# An antibody Fv against a Dabb family protein

The target was a Dabb family protein from Eubacteriales: MIRHIVAWAHQKGFSAEENQHNAQKVKETLEALKGQIEGVVELEVLIDPLDTSDKSVMLISLFASQAALAAYQVHPAHLEAAGFVKSVMEERICLDFDLG

The starting Fv, numbered sequentially along its heavy (H:) and light (L:) chains: VH: QVQLVQSGAEVVKPGASVKVSCKASGYDFTYNYMHWVRQAPGQGLEWIGSILPFDDYTNYAQKFQGRATLTVDTSISTAYMELSRLRSDDTAVYYCTRYNIDNNFSFAVWGKGTTVTVSS VL: DIVMTQTPLSLSVTPGQPASISCKSSQSIVDSDGDTYLSWYLQKPGQSPQSLIYKVSNRSSGVPDRFSGSGSGTDFTLKISRVEAEDVGVYYCGQTLHTPFTFGSGTKVEIK

Co-folded model of the target and the binder:
């Protein structure tokens, strides 16, 4: 199984209220994908960071295989969700691990 | 070249409603908040609210909550502001404006304004 | 609501002389990353507002270098080093960190 973790900072220039809404919408949009895309075992988005966090939003997901992760990344539903994420988030980091 | 083109002047009676349009071009309308600001004659600037076209999320200044309604039609890249139960003190120029173009933390592009006159 | 207090309410300036406008916020407008959400606008007679300064001190595109912004905390200043006839209008400060977004009452700049 593949552990796929992505984290972002808020894009600069949004108000505090906009950042809160944008994060909630990122969570809703990405979590909806686990019911739409085959091979997604787990998908959760965390949006209320502690003050010690360097990033503000994190996706934590689990895929059945490397092939499932690859298919997810190019899936039309994922590409549409990624459009909104890119418009409101920045400083993307990604960690992928094979859990055996 | 971001452009915001607003509808023409309106003269309305007290108690009526008015709907102002703002057609946007030159940027991705769906993913960017549209803001509305008004200016009464001889007065300063007053923020009314904002809308995100992506999901119709709105935020209103408390003063306008329940009277202002912000909507969008993404198929024609147009935002709308409707103000109901108009009073004489709603006479103002109403602007649509785009915030934070190119990470400039400001209202960088403004429509030319729509004059709404509330006259008995 | 964050109140933005501008002083003075009007200035009458001899051409070529400096002008200075103060803006004070009723509370902090600095986000958790240290960015300050203060902007300055000019509204020339008969026109829409135009952006002059963002993030306290950054000039918007096309704004002459005779315009400068400064300040920290809750106290901010716009300076015009040499006022020209085209600078006539009403100047507003504004904050965009917290809704409702709010503006100062304006400072009218005129030429003597």
């Amino acid at each position: 199984m593949i552990r796929h973790i992505v984290a972002w900072a808020h894009q600069k220039g949004f108000s505090a209220e906009e950042n809160q809404h944008n994060a909630q919408k990122v969570k809703e949009t990405l979590e909806a994908l686990k019911g739409q895309i085959e091979g997604v075992v787990e998908l959760e988005v965390l949006i209320d960071p502690l003050d010690t966090s360097d990033k503000s939003v994190m996706l934590i997901s689990l895929f059945a295989s490397q092939a499932a992760l690859a298919a997810y990344q190019v899936h039309p539903a994922h590409l549409e969700a990624a459009g909104f994420v890119k418009s409101v988030m920045e400083e993307r980091i990604c960690l992928d691990f094979d859990l055996g | 070249q971001v452009q915001l083109v607003q509808s023409g002047a309106e003269v309305v009676k007290p108690g009526a409603s008015v709907k102002v349009s703002c057609k946007a071009s030159g940027y991705d309308f769906t993913y960017n908040y549209m803001h509305w600001v008004r200016q009464a004659p001889g007065q300063g600037l007053e923020w009314i609210g904002s809308i995100l076209p992506f999901d119709d999320y709105t935020n209103y200044a408390q003063k306008f909550q329940g009277r202002a309604t912000l909507t969008v039609d993404t198929s024609i890249s147009t935002a709308y502001m409707e103000l109901s139960r108009l009073r004489s003190d709603d006479t103002a120029v109403y602007y649509c404006t785009r915030y934070n173009i190119d990470n400039n933390f400001s209202f960088a592009v403004w429509g030319k304004g729509t004059t709404v006159t509330v006259s008995s | 609501d964050i109140v933005m207090t501008q002083t003075p309410l009007s200035l009458s300036v001899t051409p070529g002389q400096p002008a200075s406008i103060s803006c004070k916020s009723s509370q902090s407008i600095v986000d958790s990353d240290g960015d300050t959400y203060l902007s300055w606008y000019l509204q020339k007679p008969g026109q829409s507002p135009q952006s002059l300064i963002y993030k306290v001190s950054n000039r918007s595109s096309g704004v002459p270098d005779r315009f400068s912004g400064s300040g920290s905390g809750t106290d901010f200043t716009l300076k015009i080093s040499r006022v020209e006839a085209e600078d006539v209008g009403v100047y507003y400060c504004g904050q965009t960190l917290h809704t409702p977004f709010t503006f100062g009452s304006g400072t009218k700049v005129e030429i003597k």

All structures and outcomes here were predicted by computation, and none was checked by experiment.

## The binder around target G13 to N22

The first variant combined H:Y33L and L:Y37V. H:Y33 had rested against target F14 and E18 and hydrogen-bonded to N22, while L:Y37 had covered target G13 and bonded to the F14 backbone. Predicted affinity decreased sharply, and the starting design remained the running best. No reliable pose emerged. Small aliphatic side chains probably could not replace both rings and their hydroxyls, but the two effects were not separated.

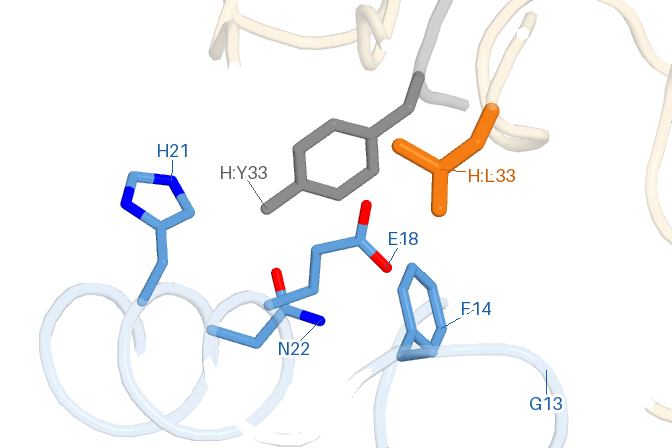
H:Y33L near target F14, E18 and N22, with the old side chain gray, the new one orange and target residues blue. The close-ups each come from a single predicted structure, whose polar contacts are dashed; the text follows the consensus of the predictions, so the two can differ.

L:T99Y changed a CDR-L3 threonine that touched target E17 and hydrogen-bonded to it through its own backbone. A large increase in predicted affinity made this the running best. The tyrosine kept those contacts and added packing and a hydrogen bond with target E18. Its longer reach along the helix plausibly helped in this background.

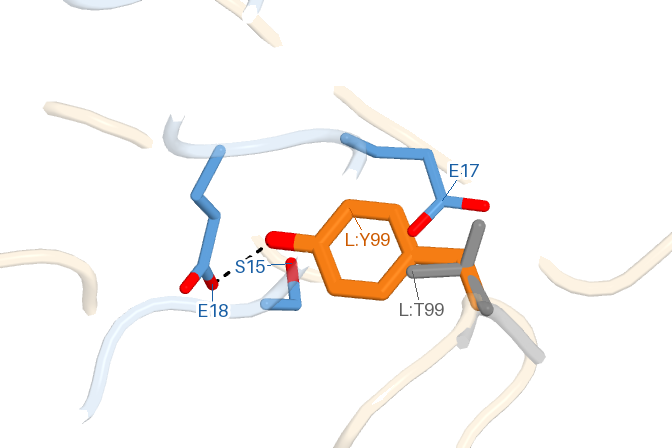
L:T99Y beside target S15, E17 and E18.

## CDR-H3 and the target loop

H:Y99I replaced a tyrosine that only grazed target G13 in the running best. Predicted affinity increased, and the mutation was carried forward. Isoleucine also just brushed G13, but H:I101 and L:Y37 gained packing against target F14, while H:N100 lost its contacts with target K12 and G13. The benefit may have come indirectly, through a rearranged CDR-H3.

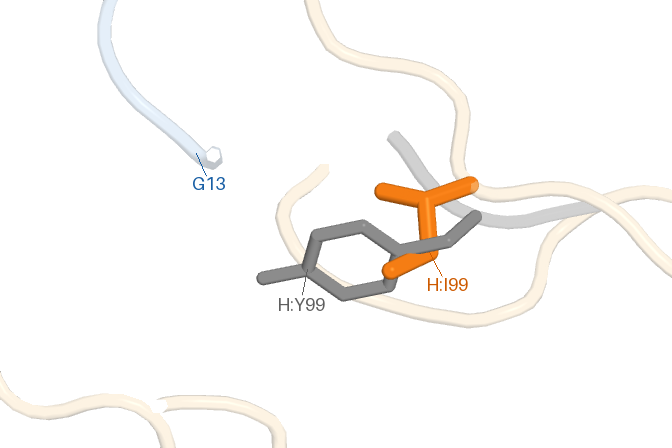
H:Y99I beside target G13.

The next variant paired H:I99P, at that same marginal contact, with H:N104R, where asparagine had no stable target partner. Predicted affinity increased again, and both mutations joined the running best. Proline made no lasting contact. Arginine lay against target G13 and F14 and hydrogen-bonded to Q11 and the S87 backbone. Meanwhile, H:I101 left target F14, and L:D35 lost its salt bridge to target K12. The long arginine may have bridged two target segments while proline stiffened the loop, though neither was tested alone.

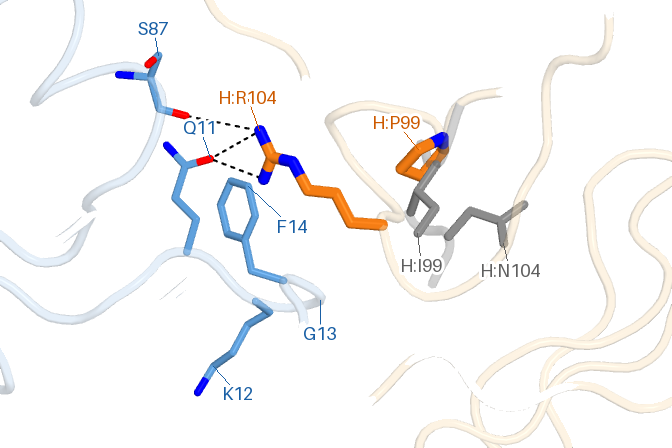
H:N104R and H:I99P near target Q11, G13, F14 and S87, with the old binder laid onto the new pose.

H:R104N and H:F105D changed that arginine together with a phenylalanine lying against target K12 and G13. There was a large decrease in predicted affinity, so the pair was dropped. Asparagine touched target K12 and G13 and bonded to the K12 backbone, whereas aspartate found no steady partner. The L:D35 salt bridge returned, but L:Y37 lost target F14 and L:Y99 lost target S15. Losing the arginine's reach, the aromatic packing or both could explain the result.

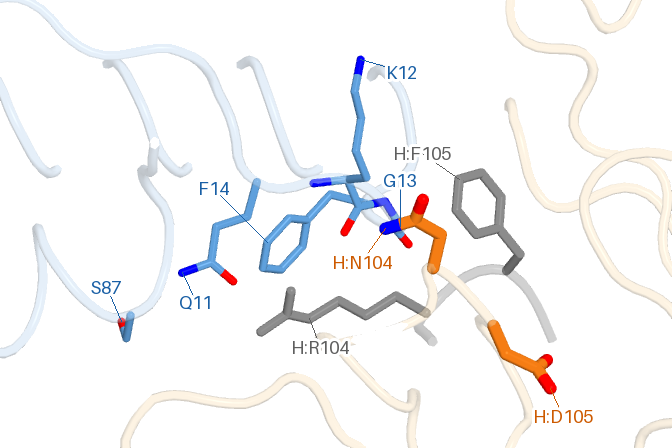
H:R104N and H:F105D near target Q11, K12, G13, F14 and S87.

## CDR-H1 and CDR-H2 along the helix

H:Y57F removed the hydroxyl from a ring that leaned on target H21. Predicted affinity was essentially unchanged, and the running best stood. Phenylalanine made the same contact, suggesting that the hydroxyl contributed little.

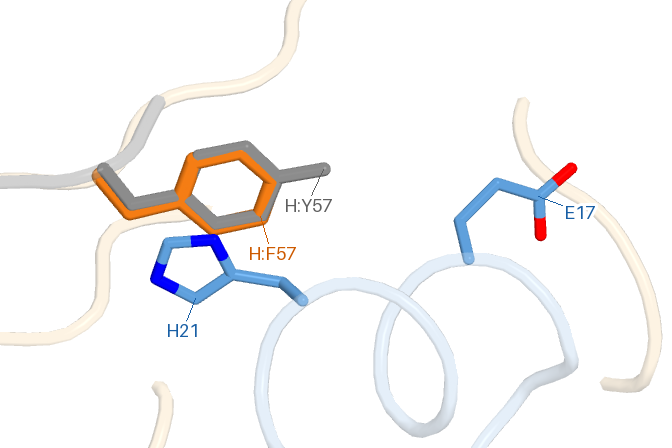
H:Y57F beside target E17 and H21.

H:Y33H altered the tyrosine that contacted target F14 and E18 and bonded to N22. Predicted affinity decreased, and tyrosine was retained. Histidine preserved the packing but not the hydrogen bond, probably because it was too short. Contacts between H:L52 and target F84, and between L:Y99 and target S15, also disappeared.

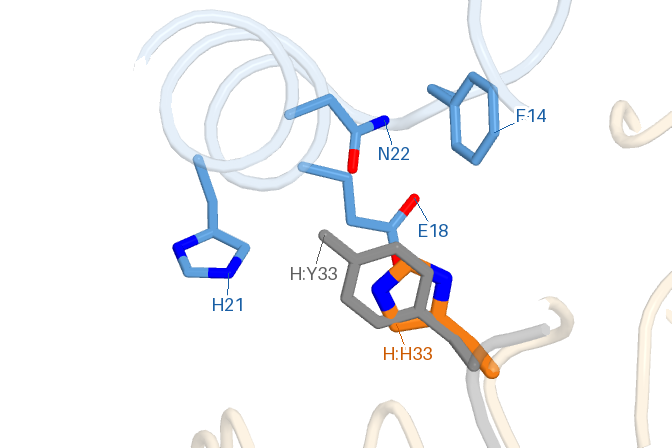
H:Y33H among target F14, E18, H21 and N22.

H:Y33I put a branched aliphatic residue in place of the same tyrosine. This too decreased predicted affinity and was set aside. Isoleucine touched only target E18, and L:Y99 again lost target S15. Both single replacements lacked the N22 bond, suggesting that this site favored a ring with a polar tip at tyrosine's reach.

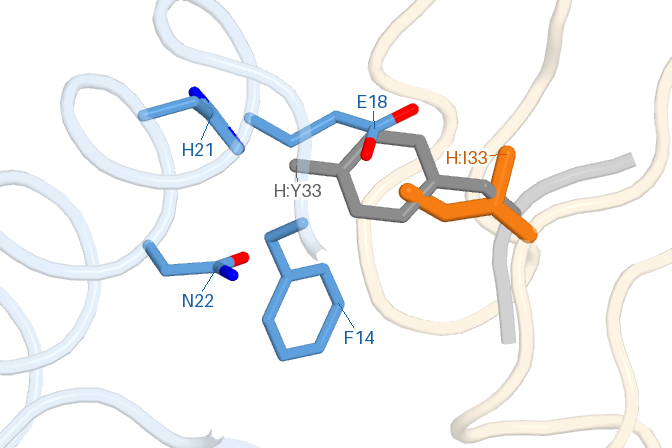
H:Y33I among target F14, E18, H21 and N22.

## Contacts with target S15 to H21

L:Y99G was combined with L:F101D. The tyrosine had contacted target S15, E17 and E18, and the phenylalanine had touched S15. Predicted affinity hardly moved, and neither mutation was kept. Glycine retained only the backbone bond to E17, and aspartate had no stable contact. The contacts did not explain this tolerance, given the earlier gain from L:T99Y. Perhaps that tyrosine mattered less once CDR-H3 had changed.

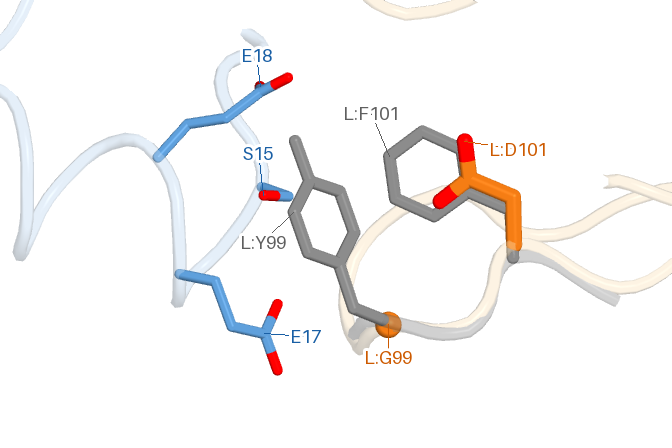
L:Y99G and L:F101D near target S15, E17 and E18.

H:Y57H exchanged the tyrosine against target H21 for a smaller, more polar ring. With predicted affinity about level, the running best stayed. Histidine still met H21, so any of the three rings tried seemed adequate.

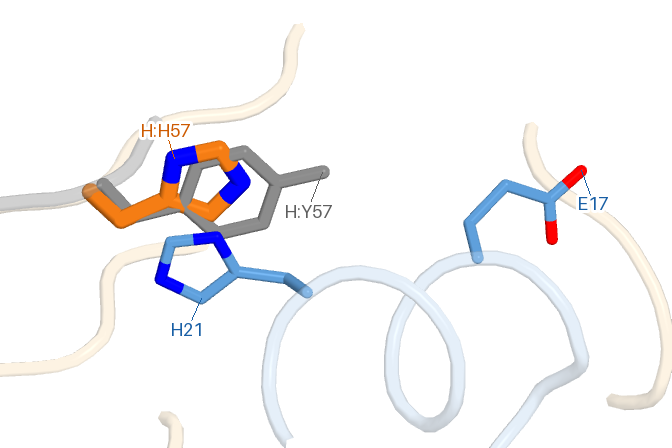
H:Y57H beside target E17 and H21.

L:H98R replaced a histidine that hydrogen-bonded to target E17. No appreciable change in predicted affinity followed, and histidine stayed. Arginine merely skimmed target S15, A16 and E17. Placing a positive charge near a glutamate did not produce a salt bridge, and the original bond appeared dispensable.

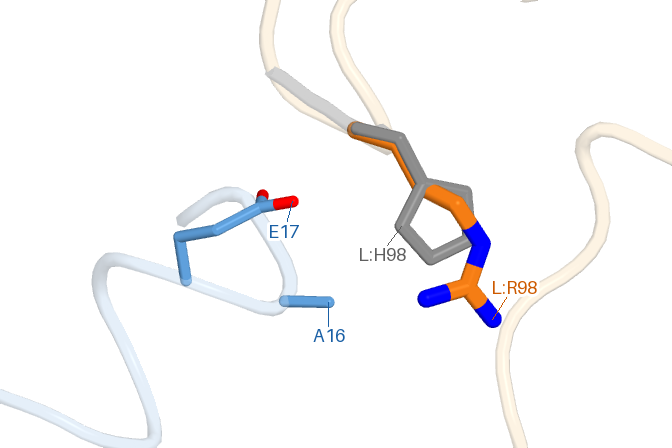
L:H98R beside target A16 and E17.

## The heavy chain around target F14

H:Y33G and H:R104D changed two residues that touched target F14, the tyrosine also bonding to N22 and the arginine to Q11 and S87. Predicted affinity decreased steeply, and the variant was discarded. Glycine made no steady contact, and aspartate scarcely reached target K12 and G13. The pose shifted: H:L52 moved from target F84 to F14 and E18, H:F105 traded target K12 for F14, and H:Y31 lost target G83. Together, the original side chains had probably helped hold the binder's orientation.

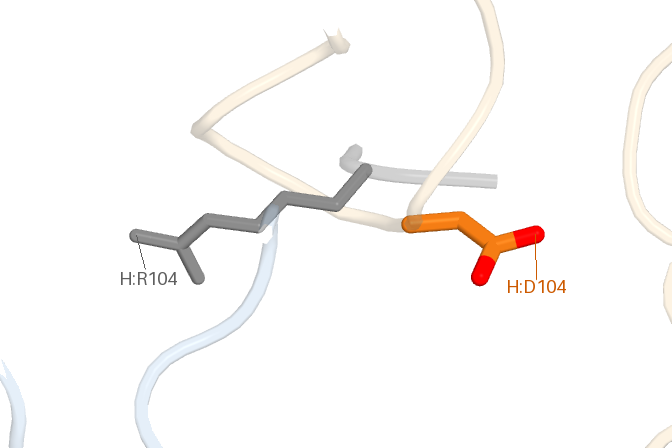
H:R104D with the old binder laid onto the new pose and no target residue close enough to draw.

## The light-chain loops and CDR-H2

L:L97F changed a leucine whose backbone hydrogen-bonded to the backbone of target A16. Predicted affinity held steady, and the mutation was not adopted. The bond survived, as might be expected of a main-chain interaction. Nearby, L:H98 gained packing against target E17 while L:Y99 lost target S15.

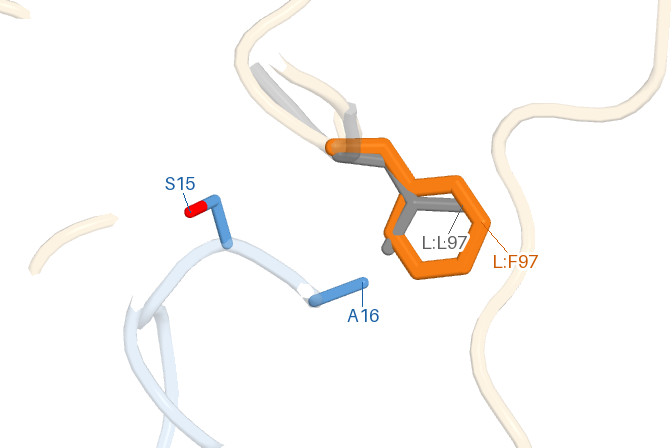
L:L97F beside target S15 and A16.

H:F54D came with L:Y99T. The phenylalanine had lain against target K25 and F84, and the tyrosine against S15, E17 and E18. The pair left predicted affinity about the same and was not carried forward. Aspartate gave up F84 but formed a salt bridge with K25, while threonine contacted only E17, adding a hydrogen bond there. New polar contacts may have offset the lost packing, or neither ring was essential in this background.

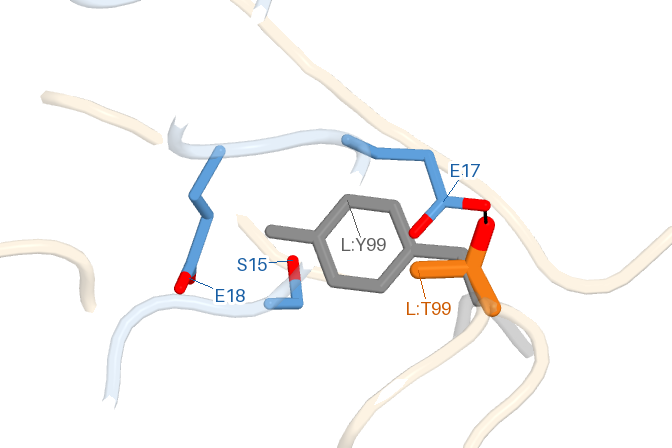
L:Y99T beside target S15, E17 and E18.

H:D56G and L:S60A altered two residues without stable target contacts. Predicted affinity stayed similar, leaving the running best in place. Neither replacement engaged the target, which likely explained the indifference.

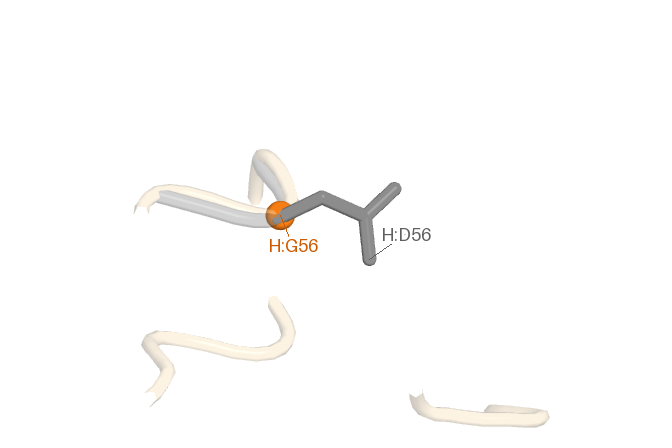
H:D56G, with no target residue close enough to draw.

L:F101L replaced the ring touching target S15. Little changed in predicted affinity, and phenylalanine was kept. Leucine made no persistent contact, supporting the inference that this packing was worth little.

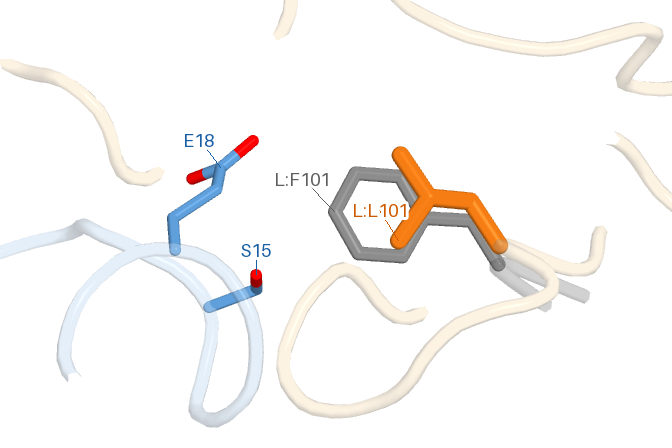
L:F101L near target S15 and E18.

L:Y37F took the hydroxyl from the tyrosine that covered target G13 and F14 and bonded to the F14 backbone. Predicted affinity was much as before, so tyrosine stayed. Phenylalanine kept the packing without the bond, suggesting that the ring was sufficient here.

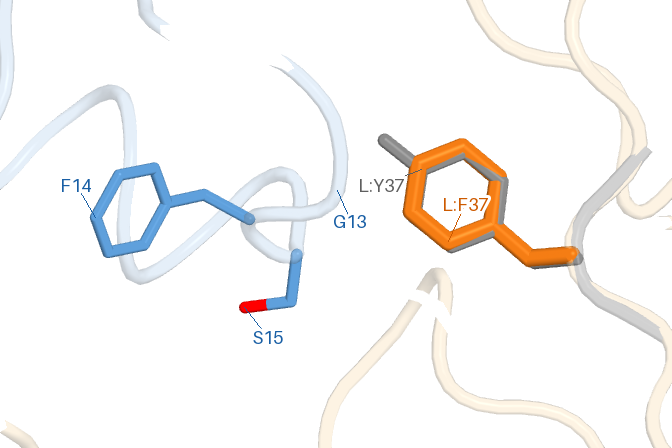
L:Y37F beside target G13, F14 and S15.

L:L97R revisited the leucine whose backbone paired with target A16. The variant roughly matched the running best in predicted affinity and did not replace it. Arginine kept the bond and added packing against A16, apparently to little benefit.

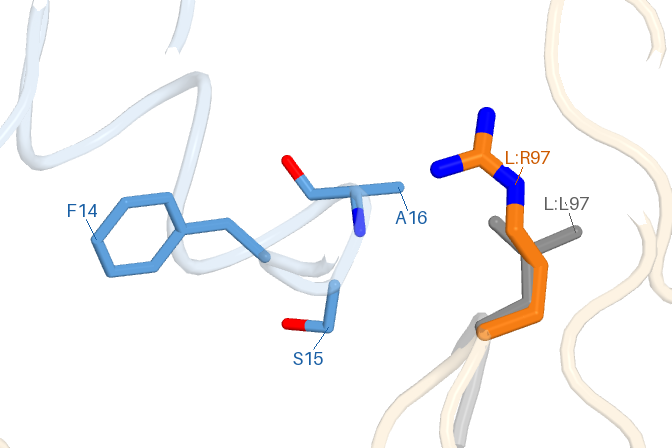
L:L97R near target F14, S15 and A16.

## The whole interface

The overall best design carried L:T99Y, H:Y99P (by way of isoleucine) and H:N104R, with a large increase in predicted affinity over the start and a confidently modelled interface.

Its sequence: VH: QVQLVQSGAEVVKPGASVKVSCKASGYDFTYNYMHWVRQAPGQGLEWIGSILPFDDYTNYAQKFQGRATLTVDTSISTAYMELSRLRSDDTAVYYCTRPNIDNRFSFAVWGKGTTVTVSS VL: DIVMTQTPLSLSVTPGQPASISCKSSQSIVDSDGDTYLSWYLQKPGQSPQSLIYKVSNRSSGVPDRFSGSGSGTDFTLKISRVEAEDVGVYYCGQTLHYPFTFGSGTKVEIK

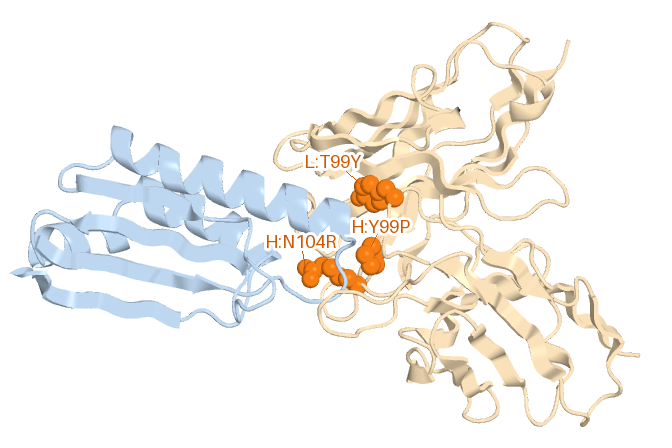
The final complex, with the target pale blue, the binder pale orange and side chains that differ from the start as orange spheres.

The predictions favored a binder that gripped the target's Q11 to S15 loop and the following helix. The clearest preference was for tyrosine at H:33, packing against target F14 and E18 while bonding to N22. In CDR-H3, they favored the combination of H:P99, a long hydrogen-bond donor in H:R104 and an aromatic H:F105, although individual contributions remained unresolved. Tyrosine at L:99 helped greatly when introduced but proved replaceable in later paired mutations.

Elsewhere the preferences were looser. A ring sufficed at H:57 and L:37, L:97 kept its backbone bond with every side chain tried, and L:98 and L:101 tolerated substitution. The predictions argued against shortening H:Y33, and against paired changes that removed H:R104 while placing aspartate at H:104 or H:105.